# Swaps in a nanobody against glycosyl transferase family 2

The target is glycosyl transferase family 2 from Alphaproteobacteria.

Target sequence: MRQKISIDVTLVSGARPGLLKKTLDSFSEKLFRHFNIETLFVNIDPFEGGQAEVDECEAICRCFFPSIETRKPEWPNFTRAVKWLWQQPRAAWVFHLEDDWVLNRDVTYEEFTQSISRRVSQISLMTKEKNWGYRSPYHFEPNRLKLLGKDLGKGLNKKRPIFTTSPSFVKRDFVHRCAALMLDGLDPEKQLNALNPELNTFTAQYRNRFIGQRREYVAVDIGRKHRKDIGLTKRIVKGISVWAEER

Starting nanobody, numbered sequentially: QVQLVETGGGLVQAGGSLRLSCAASGNISSFELMGWYRQAPGKQRELVAAIFSSGIIIYADSVQGRFTISRDNAKNAVYLQMNSLTPEDTAVYFCNAKRKSPSNPRRLYDYWGQGTQVTVSS

The two are predicted to dock like this:
């Protein structure tokens, strides 16, 4: 095969140097080494740390990537982080990542190229949270036929495609347009899939394809255990993810 | 042209210590960061420690508390004191230095040494 397609990387970080190191170690070993990577774009919110942790996270990124561009906002805002990140890349394909994931296996360049097709704008790594029925390589919201309040199973209605901010390859032009349509007051994933009709009309033209077989958890969310270990619980308030102490 | 020269590798028993040194030759006045990476047989190269011109220091989790990195900016040199060595530390250790590209200050140029073998026997 000739030269590999170059990609950019987008990274959301919450000033969590320990999680970030684990994530970048895993992805460097099992994914990044198989790709030509041009630039990391990283947004480092002061979510679990202050300026010292933000600066440490930037330093960690410089150990893994030869070219980085960093945003260090004064206040954490996940939607603004995603919007900025998705408007920066210059390469046609981008790998989007958060600082709380690890890989269970290598993800090869061949798997990536074999997943590219005309309508595919996102190629997601299979996760436990995204493992639905195994009959399609594409993310679709299940439609349910109901009668008298009873669920009768899958209906004949066309399924709506589902998109994610979990670890995935994304087309630059697709996510650039998604970011332009995102509303600051809504959670990015909730908007992509339900809460933003203009965005949902745009994304309906596209597909999100899995890398990974049925029940093969290619990527693992280590942030859920971490937040539980320090007593934080995720809540959705007016379409925004909020982390608060457990009571 | 910049060349990085490592010294200090060798064979040591578990629990022992080694000190690695790396000096840049050539006409470069400073680096944004200097550090050490290692590669064990059959594994990928991994970060061990890095020290930035700002004074920020990054260690891999596996070496935290056992290894100490330092640098001498006047000599463009970096040092790695490795204590409490275990057989899992056996690898080729590579000196790395990065400086800003003159044409694109967002990009860092990498310079690599040839590597020095560290072997820790049980």
């Amino acid at each position: 095969m000739r030269q590999k397609i170059s990609i950019d990387v987008t990274l959301v970080s919450g000033a969590r140097p320990g999680l970030l190191k684990k994530t970048l170690d895993s992805f460097s070993e099992k994914l990044f080494r198989h790709f030509n990577i041009e630039t990391l774009f990283v947004n480092i919110d002061p979510f679990e740390g202050g300026q010292a942790e933000v600066d440490e996270c930037e330093a960690i990124c410089r150990c893994f990537f030869p070219s980085i561009e960093t945003r260090k906002p004064e206040w954490p805002n996940f939607t603004r982080a995603v919007k900025w990140l998705w408007q920066q890349p210059r390469a046609a394909w981008v790998f989007h990542l958060e600082d709380d994931w690890v890989l269970n296996r290598d993800v090869t360049y061949e798997e990536f190229t074999q997943s590219i097709s005309r309508r595919v704008s996102q190629i997601s790594l299979m996760t436990k949270e995204k493992n639905w029925g195994y009959r399609s390589p594409y993310h679709f919201e299940p439609n349910r036929l109901k009668l008298l309040g009873k669920d009768l199973g899958k209906g004949l209605n066309k399924k709506r495609p589902i998109f994610t901010t979990s670890p995935s390859f994304v087309k630059r032009d697709f996510v650039h347009r998604c970011a332009a349509l995102m509303l600051d007051g809504l959670d990015p994933e909730k908007q992509l899939n339900a809460l933003n009709p203009e965005l949902n009309t745009f994304t309906a033209q596209y597909r999100n394809r899995f890398i990974g077989q049925r029940r093969e958890y290619v990527a693992v969310d280590i942030g859920r255990k971490h937040r539980k270990d320090i007593g934080l619980t995720k809540r959705i308030v007016k379409g925004i993810s909020v982390w608060a102490e457990e009571r | 042209q910049v060349q990085l020269v490592e010294t200090g590798g060798g064979l040591v028993q578990a629990g022992g210590s080694l000190r690695l040194s790396c000096a840049a030759s050539g006409n470069i006045s400073s680096f944004e960061l200097m550090g050490w990476y290692r590669q064990a047989p059959g594994k990928q190269r991994e970060l061990v420690a890095a020290i930035f011109s700002s004074g920020i220091i990054i260690y891999a989790d596996s070496v935290q508390g056992r290894f100490t990195i330092s640098r001498d900016n006047a000599k463009n040199a970096v040092y790695l004191q490795m204590n409490s060595l275990t057989p899992e530390d056996t690898a080729v250790y590579f000196c790395n230095a990065k400086r800003k590209s003159p044409s694109n200050p967002r990009r860092l140029y990498d310079y690599w040494g040839q590597g020095t073998q560290v072997t820790v026997s049980s």

All structures and outcomes here are computed predictions, with no binding measurements behind them.

## Trial 1: D to G at position 110

Problem: The binder's D110, in CDR3, only grazes target P66. What does removing its acidic side chain do?

Solution: The design ranks better and becomes the current lead. G110 has no steady target contact, but binder K98 gains a hydrogen bond to the backbone of target R62. The benefit may be indirect, with glycine letting the loop settle differently.

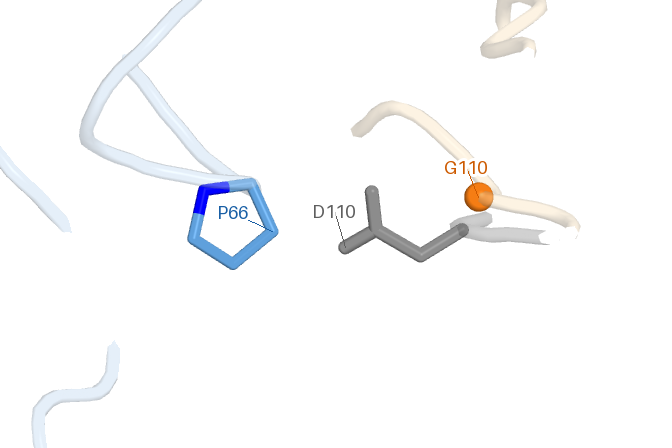
D to G at position 110 near target P66, with the old side chain gray, the new residue orange and the target blue. Here and below, any dashes link polar atoms that lie close in one sampled model; the description keeps to bonds found in a majority of the models.

## Trial 2: F to G at position 52

Problem: In CDR2, binder F52 rests against the target's helical residues A59, R62 and C63. How does glycine fare there?

Solution: It ranks far worse, and no reliable pose emerges. Removing the ring probably leaves a gap where nonpolar bulk covers the helix.

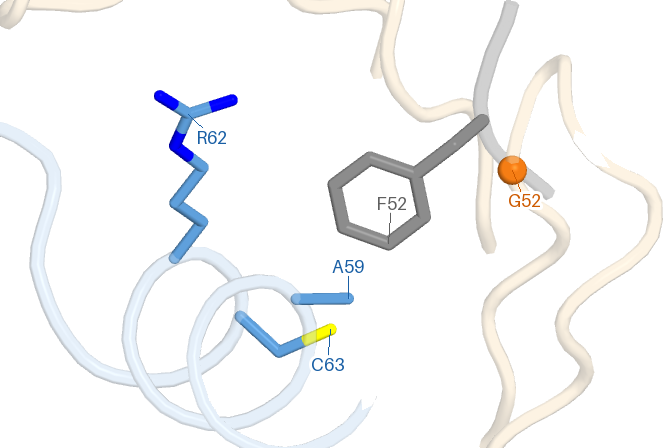
F to G at position 52, with target A59, R62 and C63.

## Trial 3: R to S at position 107

Problem: The binder's R107, in CDR3, lies against S67 on a target strand. What follows a swap to small, neutral serine?

Solution: The variant ranks far worse and cannot be placed with confidence. Arginine's reach, its charge or both may help hold the loop along the strand.

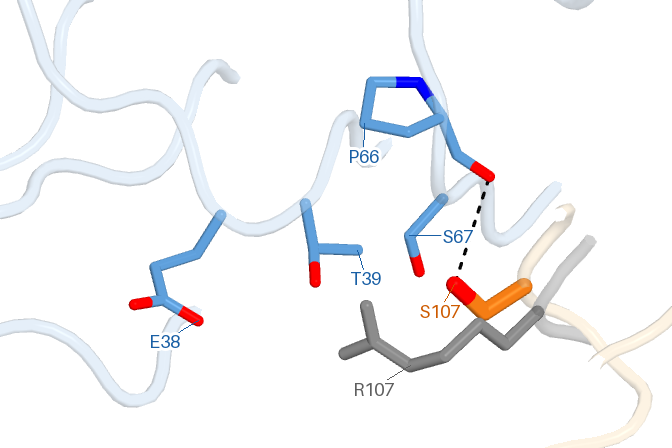
R to S at position 107, with target E38, T39, P66 and S67.

## Trial 4: A to L at position 50

Problem: Binder A50, in CDR2, just brushes target C63. How does a larger nonpolar side chain compare?

Solution: Leucine ranks far worse, leaving the binding mode uncertain. Binder L47, F52 and I58 already surround target C63, so the extra bulk may crowd them.

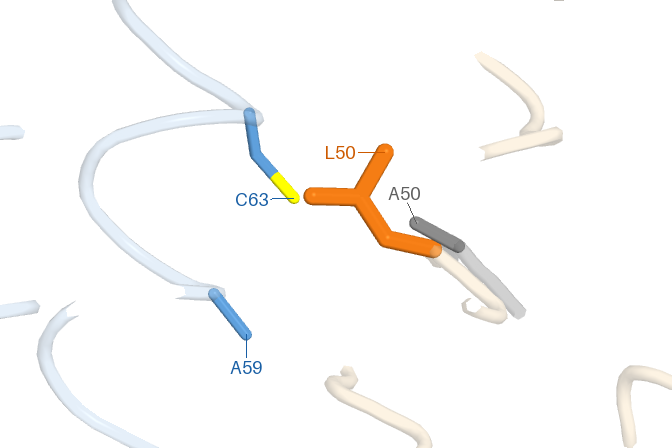
A to L at position 50, laid onto the earlier design's pose, with target A59 and C63.

## Trial 5: L to F at position 108

Problem: In CDR3, binder L108 shares a backbone hydrogen bond with target P66. What does an aromatic ring change?

Solution: The design ranks about the same, so leucine stays. F108 keeps the bond and leans on target R62. Binder I56 also meets target A59, and binder R106 forms a backbone hydrogen bond with target I68. The ring seems to fit, though the added contacts bring no clear gain.

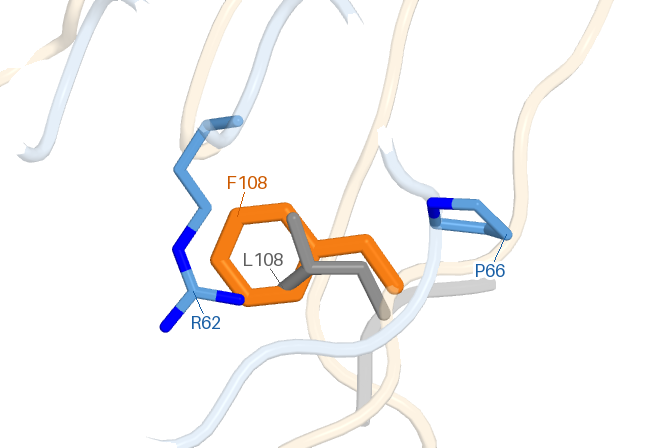
L to F at position 108, with target R62 and P66.

## Trial 6: R to Y at position 106

Problem: Binder R106, in CDR3, touches the target's strand residue E69 and forms a salt bridge with it. How does uncharged tyrosine do?

Solution: It ranks roughly level with the current lead and is not kept. Y106 loses the salt bridge, still touches E69 and adds a backbone hydrogen bond with target I68. Either the changes offset each other or the bridge contributes little.

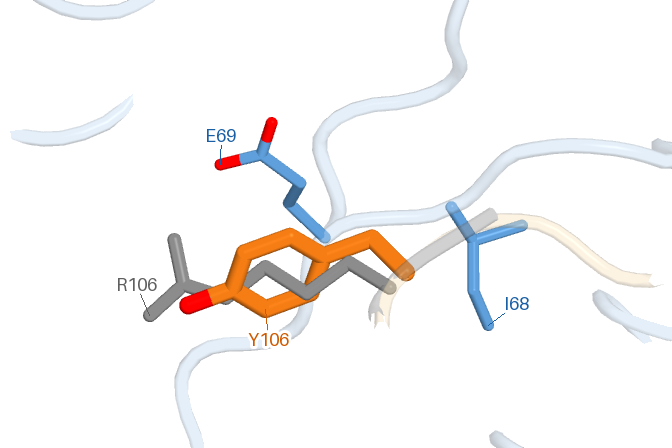
R to Y at position 106, with target I68 and E69.

## Trial 7: L to N at position 108

Problem: Binder L108 bonds to target P66 through its backbone. What happens with a polar side chain of similar size?

Solution: This swap ranks far worse and yields no dependable pose. Since leucine and phenylalanine both serve, the position probably needs nonpolar character as well as its backbone bond.

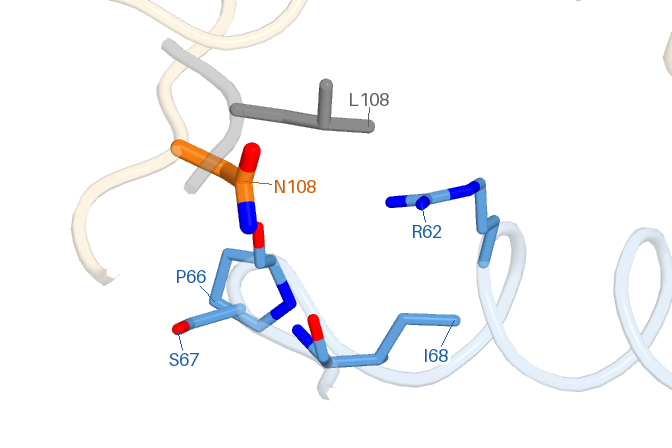
L to N at position 108, laid onto the earlier design's pose, with target R62, P66, S67 and I68.

## Trial 8: F to M at position 52

Problem: The ring of binder F52 covers target A59, R62 and C63. How does flexible, nonpolar methionine compare?

Solution: The two rank about equally, and phenylalanine remains. M52 holds only the A59 contact, while binder L33 now meets target C63. Given glycine's result, nonpolar bulk appears to matter more than the ring itself.

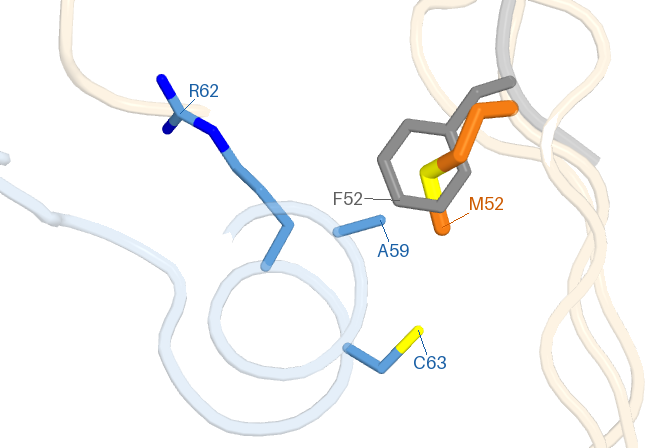
F to M at position 52, with target A59, R62 and C63.

## Trial 9: I to S at position 56

Problem: Binder I56, in CDR2, sits against D55 on the target helix. What does a small polar residue do beside this acid?

Solution: Serine ranks far worse, with no trustworthy placement on the target. Although D55 is charged, the site seems to favor isoleucine's larger packing surface over a short hydroxyl side chain.

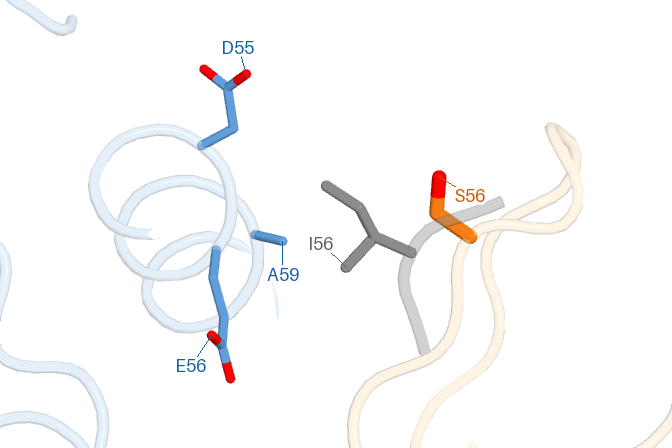
I to S at position 56, with target D55, E56 and A59.

## Trial 10: E to L at position 32

Problem: The binder's E32, in CDR1, has no lasting contact with the target. What comes of making it nonpolar?

Solution: The result ranks far worse. L32 touches target E56, but the nanobody adopts a different pose. The new contact may come at the expense of the earlier arrangement.

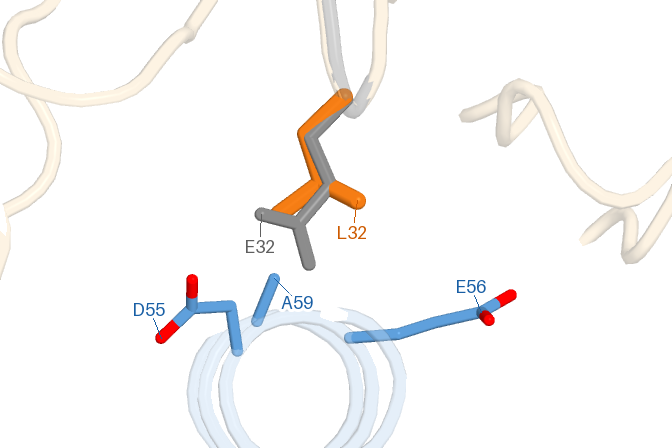
E to L at position 32, with the old binder laid onto the new pose beside target D55, E56 and A59.

## Trial 11: E to N at position 32

Problem: Binder E32, still without a steady target partner, becomes asparagine. How does a polar but neutral residue fare?

Solution: It too ranks far worse, this time without a convincing pose. Both swaps remove a negative charge, which may matter indirectly, but the contacts do not explain the result.

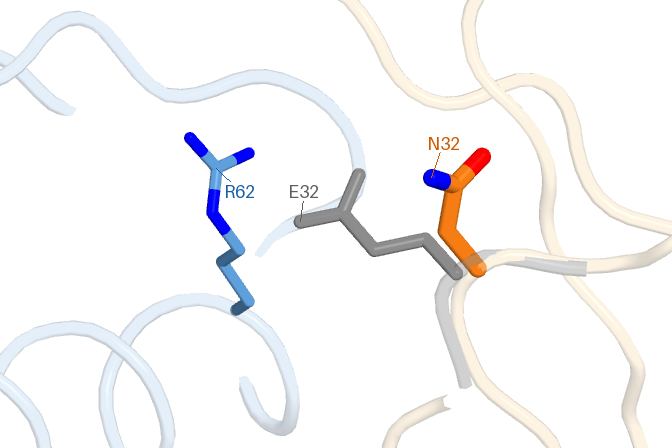
E to N at position 32, with target R62.

## Trial 12: I to V at position 58

Problem: In CDR2, binder I58 nestles against target A59, I60 and C63. What is the effect of trimming one carbon?

Solution: Valine ranks worse. It touches the same residues, but binder K98 loses its hydrogen bond to the backbone of target R62. The shorter side chain may fit the helix less snugly.

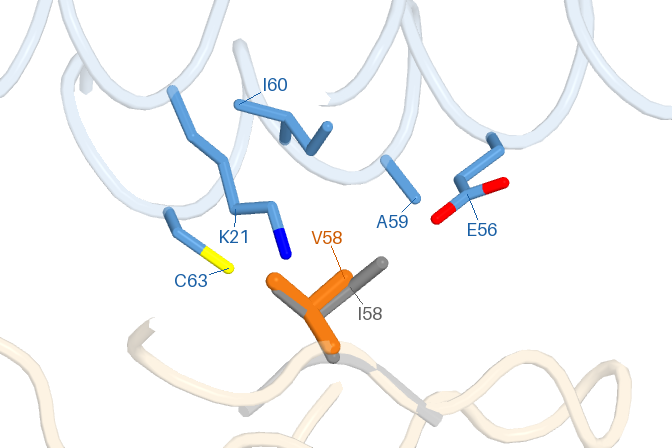
I to V at position 58, with target K21, E56, A59, I60 and C63.

## Trial 13: R to E at position 106

Problem: Binder R106 makes a salt bridge with target E69. What does reversing its charge do?

Solution: The ranking hardly moves, and the current lead stands. E106 still lies against E69, without the bridge. That a like charge is tolerated suggests the pairing adds little, perhaps because water screens it.

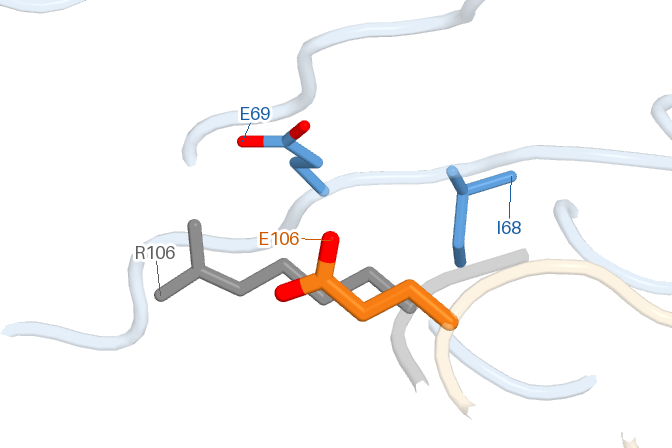
R to E at position 106, with target I68 and E69.

## Trial 14: R to N at position 106

Problem: Binder R106 offers target E69 both packing and an opposite charge. How does short, neutral asparagine compare?

Solution: It ranks better, making this design the current lead. N106 stays against E69 and forms a backbone hydrogen bond with target I68. The salt bridge goes, as does binder K98's bond to target R62. Asparagine may suit the loop's shape along the strand, but tyrosine makes the same contacts without a gain, so contacts alone do not explain it.

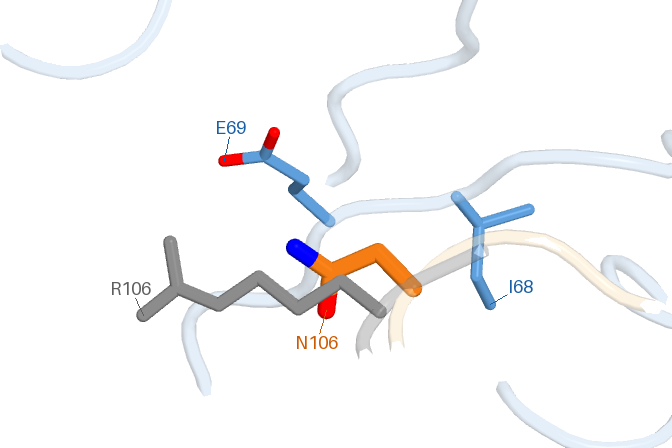
R to N at position 106, with target I68 and E69.

## The design with G110 and N106

The best design carries D to G at position 110 and R to N at position 106. It ranks far better than the start, and its interface is predicted with confidence.

Final sequence: QVQLVETGGGLVQAGGSLRLSCAASGNISSFELMGWYRQAPGKQRELVAAIFSSGIIIYADSVQGRFTISRDNAKNAVYLQMNSLTPEDTAVYFCNAKRKSPSNPNRLYGYWGQGTQVTVSS

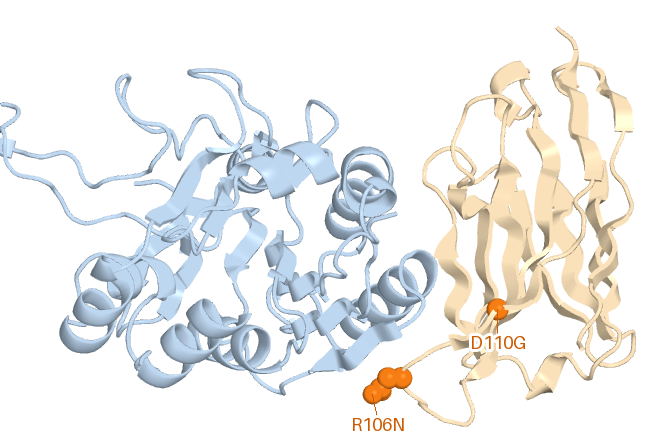
The whole final complex, with the target pale blue, the binder pale orange and the side chains that differ from the start as orange spheres.

## What this target wants from a binder

The predictions favor a nonpolar CDR2 surface against the target helix from D55 to C63, with phenylalanine or methionine at binder position 52, isoleucine at 56 and 58, and small alanine at 50. The framework adds contacts that no swap tests: binder Y37 and L47 with target C63, binder Q44 with target R33, and binder Y59 and D61 with target K21.

In CDR3, the favored design makes backbone hydrogen bonds to target P66 and I68. Asparagine ranks best of the residues tried at binder position 106, where the salt bridge appears dispensable. The predictions also favor arginine at 107, leucine or phenylalanine at 108 against target R62, and glycine at 110.

They argue against shrinking binder residue 52 to glycine, 56 or 107 to serine, or 58 to valine. They also disfavor leucine at 50, asparagine at 108, and either tested replacement for binder E32, even though it has no steady target contact.